# Mutating an antibody Fv against HypA

The target is the hydrogenase nickel incorporation protein HypA from Pseudomonadota.

Target sequence: MHELGLSRNIVSIVRENAGDQPVSRVKLAIGPLACVETKALEFCWEIVTQDSPLNGAKLEIVEAEADTFLIKEFELGEVA

Starting Fv, numbered sequentially along each chain: VH: EVTLKESGPALVKPTQTLTLTCTFSGFSVSSTGMVVGWIRQPPGKALEWLANIYSNKNKWYNPSLKNRLTISKDTSKNQVVLTMTNMDPVDTATYYCARVRQVLLNVWGQGTMVTVSS VL: DIQMTQSPSSLSASVGDRVTITCLASEDIYNQLAWYQQKPGKAPKLLIYAASKLQSGVPSRFSGSGSGTDYTLTISSLQPEDFATYYCQQVFLRPRTFGGGTKVEIK

Backbone model:
């Protein structure tokens, strides 16, 4: 599934920058032409984050233009 | 080897707040990848997933319950706590806690029956 | 929310019978379906995940099939310990909803 690979890549990038620190949120910008099924991406996200410091990290998706697909930001720390 | 046990009152009056506790043996609520869910089943009816709490303490709540739910971890007691406000007779059910793994409910507690009546 | 319609709601069968239970999702769930067995007074037990994969320790007489919105649980030769209520659950979208259940009773 295409979204599984996308989710794994996002996790890899965030972990390279966050190390072993807990991640509470990851914000993506996704355009309508990016060929991404957001329902499938959210499902895959829960699967791929299960055994990592990203477990429970909220995936926030905001609209973007054209074929945009990028990580805008991520937030460190535990959520109370 | 992981076991879960629910505890709480068997009887609650309408409008009261229900507090349920899930106690773990053989595993820590603080472990990486530890996800706990709460599910209920009214007598003779289908199961309904209520809430999750994740290892980073992020939460998910079933939106059908209009913010009546609060889920939290008590790491010092190795417990997860669910509160549900404004109880009504329609909330009469068996309440289960379960370990969530890869979106599946793979280990369940035995359940605790909660009756809501005057 | 994805609604799960399970049929029949109950059935009577004899030991040795082939039993088929159907679950219909209100939209495509991409094989993200689990089947559970529940005996009176007990918590549900996971039988099948990903529509067709047998959970460890579950007898091979249980099988799952289907795709898209239509899914089936089959018990190839019913045993005395199989009299229970069976539930399907979609695990694709939150809330991960359950079917209404099928009670399998001895004839």
């Amino acid at each position: 599934m295409h979204e599984l690979g996308l989710s794994r890549n996002i996790v890899s990038i965030v972990r390279e920058n966050a190390g072993d620190q807990p991640v509470s949120r990851v914000k993506l910008a996704i355009g309508p032409l990016a060929c991404v099924e957001t329902k499938a991406l959210e499902f895959c996200w829960e699967i791929v984050t299960q055994d990592s410091p990203l477990n429970g990290a909220k995936l926030e998706i905001v609209e973007a233009e054209a074929d945009t697909f990028l990580i805008k930001e991520f937030e460190l720390g535990e959520v109370a | 080897e992981v076991t879960l046990k629910e505890s709480g009152p068997a009887l609650v009056k309408p409008t009261q707040t229900l507090t349920l506790t899930c106690t773990f043996s053989g595993f820590s609520v603080s472990s990486t990848g530890m996800v706990v869910g709460w599910i209920r089943q009214p007598p003779g009816k289908a199961l309904e997933w209520l809430a999750n709490i994740y290892s980073n303490k992020n939460k998910w709540y079933n939106p059908s319950l209009k913010n009546r739910l609060t889920i939290s971890k008590d790491t010092s007691k190795n417990q997860v706590v669910l509160t549900m406000t404004n109880m009504d007779p329609v909330d009469t059910a068996t309440y289960y806690c379960a370990r969530v793994r890869q979106v599946l409910l793979n280990v369940w507690g035995q359940g605790t029956m909660v009756t809501v009546s005057s | 929310d994805i609604q799960m319609t399970q049929s029949p709601s109950s059935l009577s069968a004899s030991v040795g019978d082939r039993v088929t239970i159907t679950c219909l999702a209100s939209e495509d769930i991409y094989n993200q379906l689990a089947w559970y067995q529940q005996k009176p007074g007990k918590a549900p037990k996971l039988l099948i995940y990903a529509a067709s994969k047998l959970q460890s320790g579950v007898p091979s007489r249980f099988s799952g099939s289907g795709s898209g919105t239509d899914y089936t649980l089959t018990i190839s030769s019913l045993q005395p310990e199989d009299f229970a209520t069976y539930y399907c659950q979609q695990v694709f979208l939150r809330p991960r909803t359950f079917g209404g259940g099928t009670k399998v009773e001895i004839k």

All structures and binding outcomes described here are computed by a model, and none has been measured.

## Round 1: heavy M34L/Y54R

With heavy M34L/Y54R, predicted affinity falls far below that of the starting design, our first reference. In CDR-H2, heavy Tyr54 hydrogen-bonds to target Glu46 and rests against target Gly56, while heavy Met34 in CDR-H1 only grazes target Asn55. The model cannot place the variant reliably, so its contacts are unknown. Losing the tyrosine is a plausible cause, though the two mutations cannot be separated.

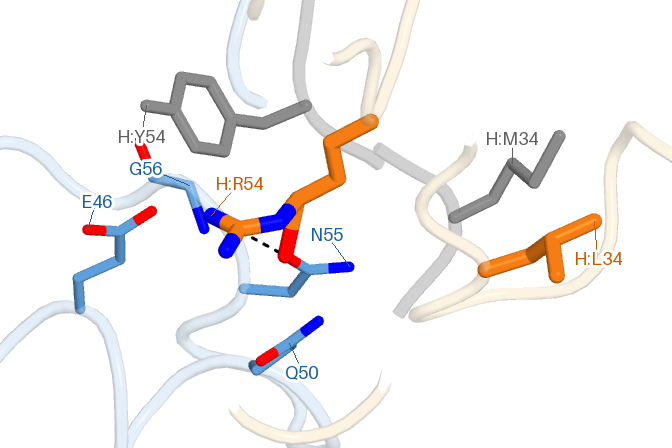
Heavy M34L/Y54R near target Glu46, Gln50, Asn55 and Gly56, with old side chains gray, new ones orange and target residues blue. These views use one predicted model apiece and draw its polar contacts as dashes; the text goes by what most predictions agree on, which may be fewer bonds.

## Round 2: heavy Q102F

Heavy Q102F makes the Fv much less likely to bind, by the model. Heavy Gln102 in CDR-H3 lies against target Ile47 and Gln50, both helical residues, and its backbone hydrogen-bonds to the latter. No dependable pose emerges with phenylalanine, whose rigid ring may be too bulky for this spot.

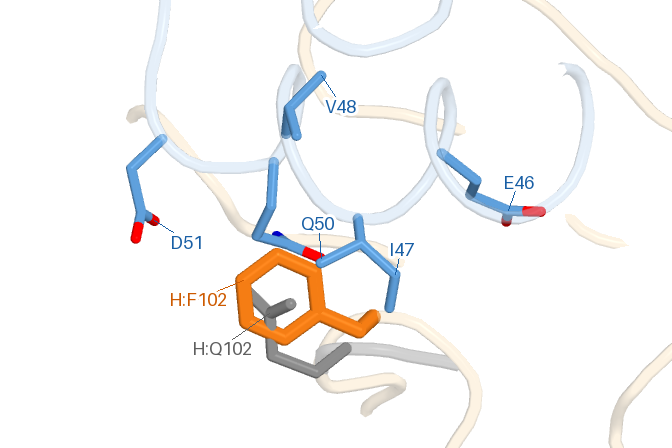
Heavy Q102F overlaid on the reference pose, beside target Ile47, Gln50 and Asp51.

## Round 3: heavy Q102G/light L93K

Predicted affinity decreases sharply with heavy Q102G/light L93K, and the binding geometry becomes uncertain. Glycine removes the side chain that meets target Ile47. In CDR-L3, light Leu93 touches target Lys39, so a lysine there could bring like charges together. Either effect might explain the loss.

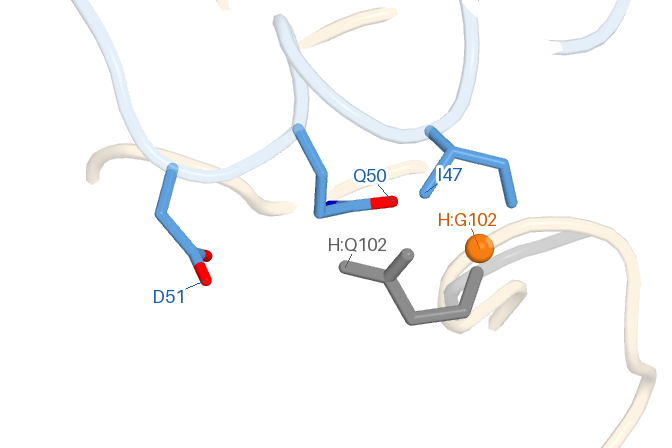
Heavy Q102G in the reference pose, with target Ile47, Gln50 and Asp51.

## Round 4: heavy G33P/light V91F

The model rates heavy G33P/light V91F far less likely to bind. Heavy Gly33 in CDR-H1 hydrogen-bonds through its backbone to target Gln50, and light Val91 in CDR-L3 just brushes target Phe43. Proline restricts the backbone and lacks an amide hydrogen, while phenylalanine adds bulk. Without a trustworthy pose, both remain guesses at the cause.

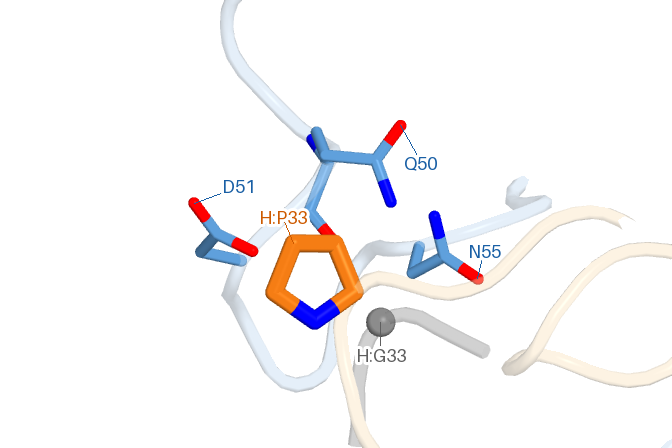
Heavy G33P superimposed on the reference, near target Gln50, Asp51 and Asn55.

## Round 5: heavy N56E/Q102K

Heavy N56E/Q102K brings a large decrease in predicted affinity. Heavy Asn56 in CDR-H2 hydrogen-bonds to the backbone of target Val23 and Asn55. Glutamate is longer and cannot donate such bonds from its side chain, while lysine at heavy 102 would put a charge beside the nonpolar target Ile47. The model settles on no clear arrangement to test either idea.

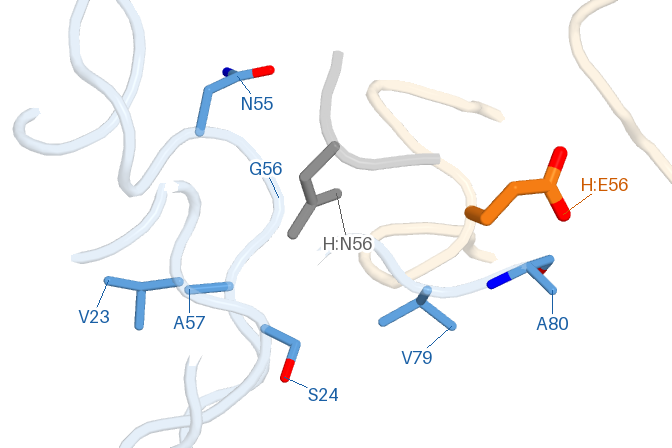
Heavy N56E overlaid on the reference pose, among target Val23, Asn55 and Gly56.

## Round 6: heavy N56E/light F92G

The pair heavy N56E/light F92G is much less likely to bind, by the model. Besides replacing the same asparagine, it removes the CDR-L3 ring of light Phe92, which covers target Lys39, Ala40 and Phe43. The variant has no reliable pose, but glycine would presumably leave that helical patch exposed.

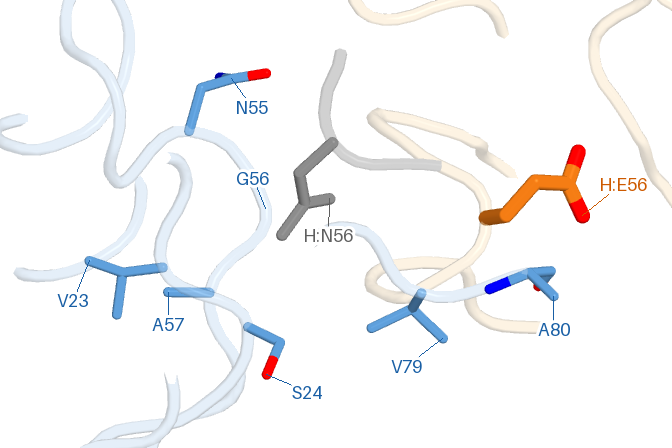
Heavy N56E in the reference pose, near target Val23, Asn55, Gly56 and Val79.

## Round 7: light F92R

On its own, light F92R greatly decreases predicted affinity, and the model cannot position the Fv with confidence. Arginine trades the aromatic face beside target Phe43 for a positive charge near target Lys39. This single mutation suggests that the patch prefers a hydrophobic partner.

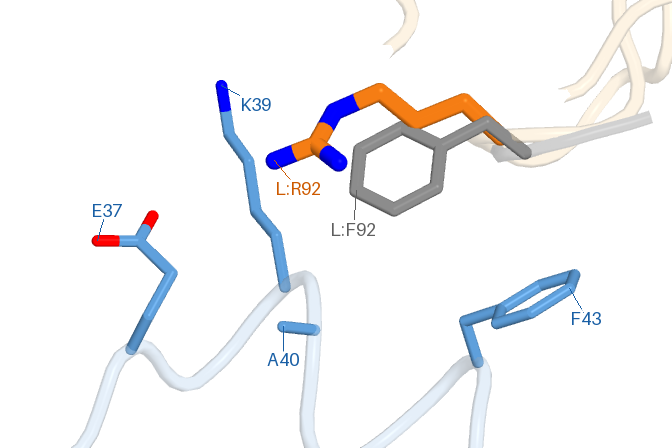
Light F92R superimposed on the reference, against target Lys39, Ala40 and Phe43.

## Round 8: heavy G33N/N58L

By the model, binding is far less likely with heavy G33N/N58L. Heavy Asn58 in CDR-H2 hydrogen-bonds to the backbone of target Gly56, which a leucine side chain cannot do. Adding a side chain at heavy 33 may also disturb the backbone bond to target Gln50. The variant's own contacts remain unresolved.

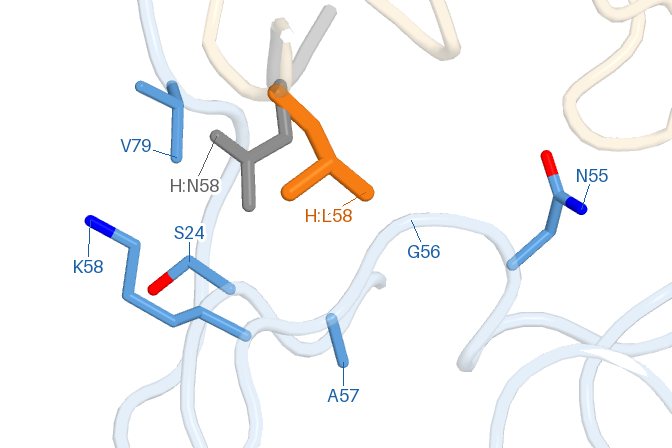
Heavy N58L overlaid on the reference pose, near target Gly56, Lys58 and Val79.

## Round 9: heavy V35L

Predicted affinity decreases with heavy V35L, though less steeply than in the preceding rounds. Heavy Val35 in CDR-H1 makes only glancing contact with target Gln50 and Asn55, and the leucine variant yields no firm pose. The contacts do not explain this result.

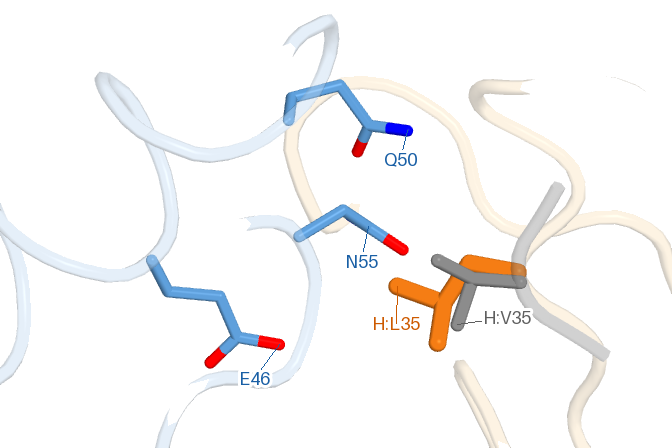
Heavy V35L in the reference pose, with target Glu46, Gln50 and Asn55.

## Round 10: light R94D/R96Q

Light R94D/R96Q leaves the Fv much less likely to bind, by the model. In CDR-L3, light Arg96 forms a salt bridge with target Glu46, and light Arg94 sits at the edge of the same residue. The new geometry is uncertain, but removing both positive charges and adding a negative one probably turns attraction into repulsion.

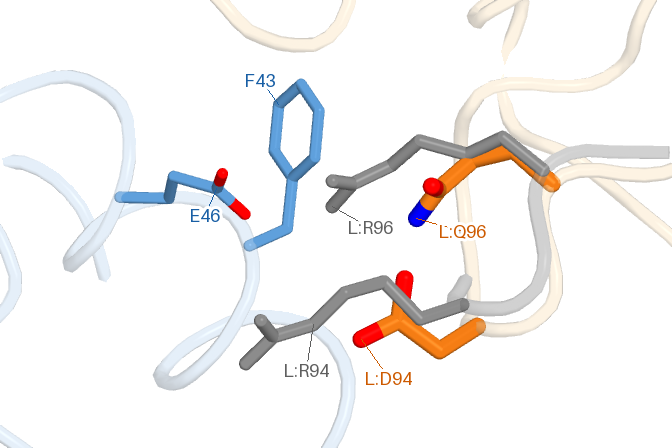
Light R94D/R96Q superimposed on the reference, beside target Phe43 and Glu46.

## Round 11: heavy K57G

Heavy K57G increases predicted affinity, and this variant replaces the starting design as the reference. Heavy Lys57 in CDR-H2 forms a salt bridge with target Glu78, whereas glycine merely skims target Val79, so the contacts do not account for the gain. Glycine allows backbone angles that other residues resist and may let the loop settle more comfortably.

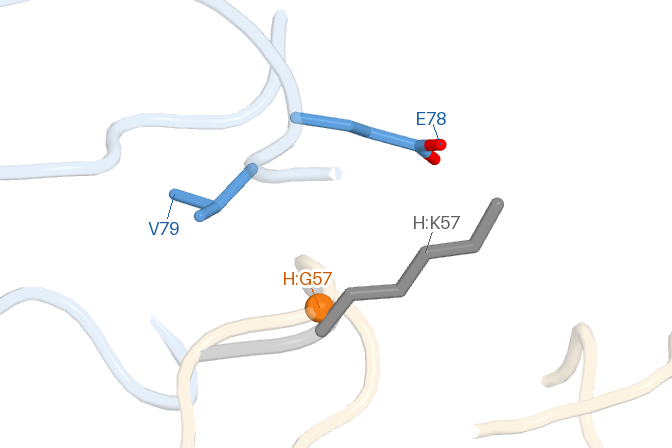
Heavy K57G beside target Glu78 and Val79.

## Round 12: heavy Q102L/light L93D

With heavy Q102L/light L93D, predicted affinity increases greatly, and both mutations enter the reference. Light Asp93 keeps the contact with target Lys39 and adds a salt bridge to it. Heavy Leu102 retains the packing against target Ile47 and the backbone bond to target Gln50, but no longer packs against that glutamine. The new charge pair is the more obvious explanation, although neither mutation is tested alone.

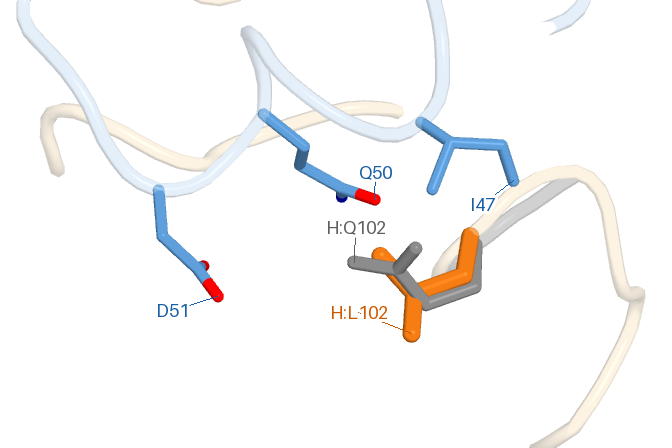
Heavy Q102L next to target Ile47, Gln50 and Asp51.

## Round 13: heavy N58M/L102Q

Heavy N58M/L102Q is more likely to bind, by the model, and becomes the reference, keeping heavy K57G and light L93D. Heavy Asn58 hydrogen-bonds to the backbone of target Ser24 and Gly56; methionine instead lies across target Gly56, Lys58 and Val79. The restored heavy Gln102 keeps leucine's contacts and adds a hydrogen bond to the backbone of target Ile47. Broader nonpolar packing, the added bond or both may be responsible.

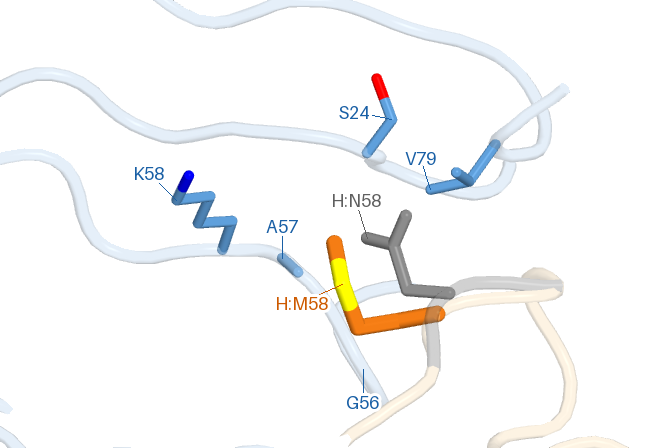
Heavy N58M among target Ser24, Gly56, Lys58 and Val79.

## Round 14: heavy G57E/light F92M

A steep decrease in predicted affinity follows heavy G57E/light F92M. Light Met92 still reaches target Lys39, Ala40 and Phe43, but a flexible chain may fit them less well than a flat ring. Heavy Glu57 keeps glycine's faint contact with target Val79 and brings a like charge near target Glu78. The cost could come from either chain.

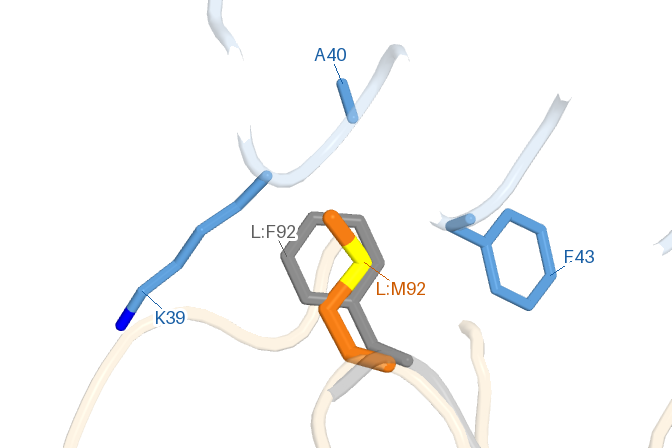
Light F92M against target Lys39, Ala40 and Phe43.

## Round 15: heavy S55R

Predicted affinity is essentially unchanged by heavy S55R, so the reference keeps its serine. Heavy Ser55 in CDR-H2 hydrogen-bonds to target Asn55, whereas arginine only brushes target Pro22, Asn55 and Glu78. Elsewhere, heavy Thr32 gains contact with target Asp51, which may offset the lost bond.

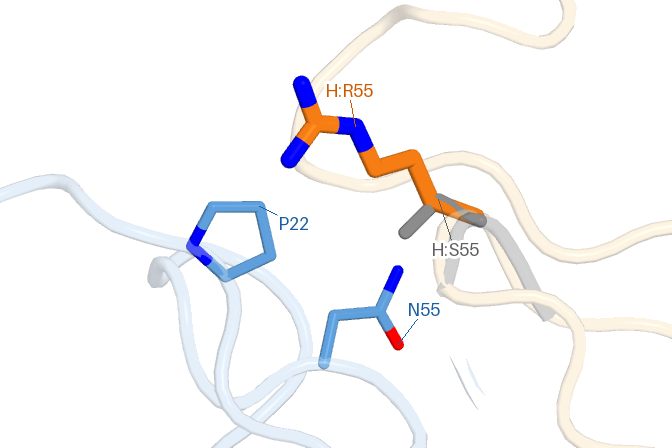
Heavy S55R near target Pro22 and Asn55.

## Round 16: light Y30V/R96N

The model finds light Y30V/R96N far less likely to bind and offers no convincing pose. Light Tyr30 in CDR-L1 hardly reaches target Met1, while light Arg96 pairs with target Glu46. As in round 10, losing that salt bridge is a likely cause, but a second mutation again prevents a firm assignment.

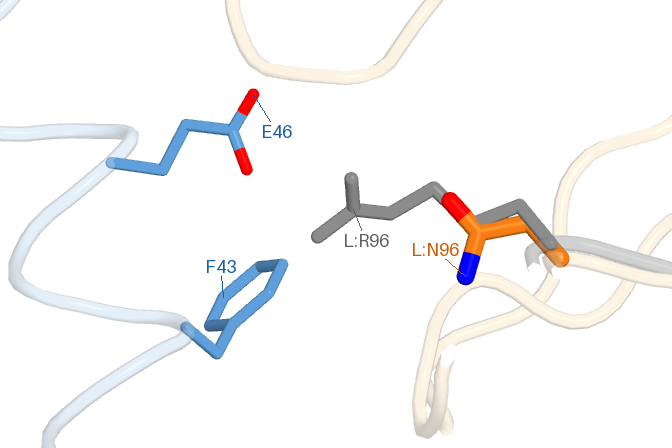
Light R96N overlaid on the reference pose, beside target Phe43 and Glu46.

## Round 17: heavy M58E

Heavy M58E sharply decreases predicted affinity. Glutamate might seem a good partner for target Lys58, yet no reliable complex results. Heavy Met58 also covers target Gly56 and Val79, and burying a carboxylate there may cost more in lost hydration than a salt bridge could repay.

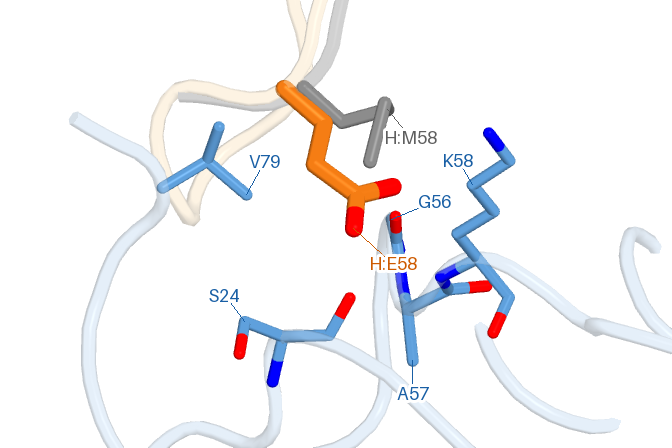
Heavy M58E in the reference pose, near target Gly56, Lys58 and Val79.

## Round 18: heavy Y54M

With heavy Y54M, the Fv is much less likely to bind, by the model. Heavy Tyr54 hydrogen-bonds to target Glu46 and rests against both it and target Gly56. The variant adopts a different pose, with methionine against target Ser52 and Pro53. Together with round 1, this suggests that the tyrosine's ring and hydroxyl help hold the Fv in place.

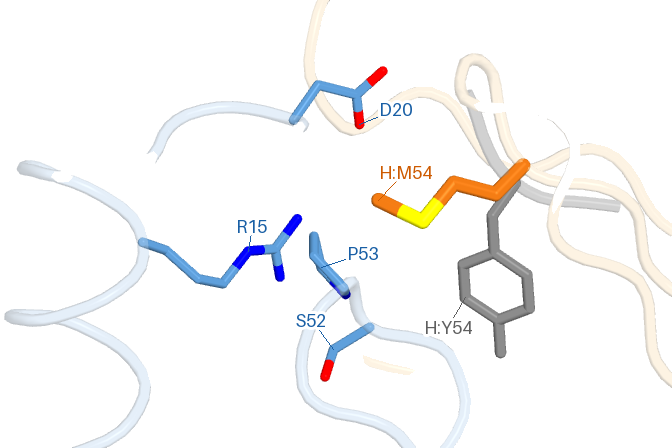
Heavy Y54M with the reference Fv laid onto the variant's pose, near target Arg15, Asp20, Ser52 and Pro53.

## The final design

The best design overall is the reference from round 13. It carries heavy K57G/N58M and light L93D, and its predicted affinity is far higher than that of the starting Fv, with a confidently modelled interface.

Final sequence: VH: EVTLKESGPALVKPTQTLTLTCTFSGFSVSSTGMVVGWIRQPPGKALEWLANIYSNGMKWYNPSLKNRLTISKDTSKNQVVLTMTNMDPVDTATYYCARVRQVLLNVWGQGTMVTVSS VL: DIQMTQSPSSLSASVGDRVTITCLASEDIYNQLAWYQQKPGKAPKLLIYAASKLQSGVPSRFSGSGSGTDYTLTISSLQPEDFATYYCQQVFDRPRTFGGGTKVEIK

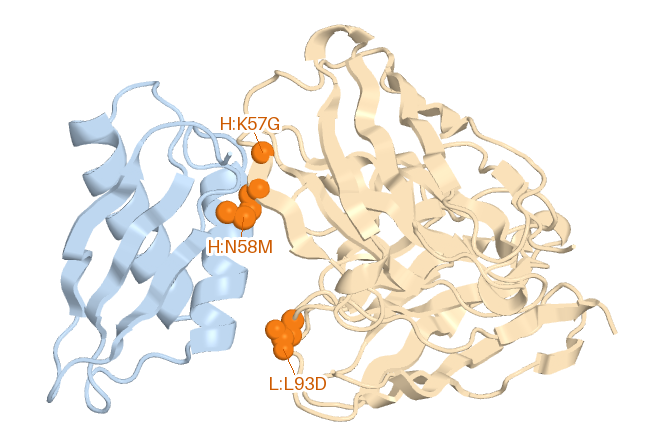
The whole final complex, with HypA pale blue, the Fv pale orange and the side chains that differ from the start as orange spheres.

## What HypA wants from a binder

Along the target's helical surface, the predictions favor an aromatic ring flanked by complementary charges. Light Phe92 covers target Lys39, Ala40 and Phe43. Acidic light Glu27 and Asp93 pair with target Lys39, while basic light Arg94 and Arg96 pair with target Glu46, which also hydrogen-bonds to heavy Tyr54. Heavy Val103 adds nonpolar packing, and heavy Arg101 pairs with target Asp51. Beside target Ile47, heavy 102 suits a medium-sized, uncharged residue such as glutamine or leucine.

Around target Asn55, Gly56 and Val79, the favored designs offer hydrogen bonds from heavy Asn56, a glycine at heavy 57 and a flexible, nonpolar methionine at heavy 58. They also keep heavy Gly33, whose backbone bonds to target Gln50. Heavy 55 accepts either serine or arginine.

The clearest predicted penalties come from single mutations: phenylalanine at heavy 102, arginine at light 92, glutamate at heavy 58, methionine at heavy 54 and, less severely, leucine at heavy 35. The predictions also argue against replacing heavy Gly33, heavy Asn56 or light Arg96, although that evidence comes only from paired mutations.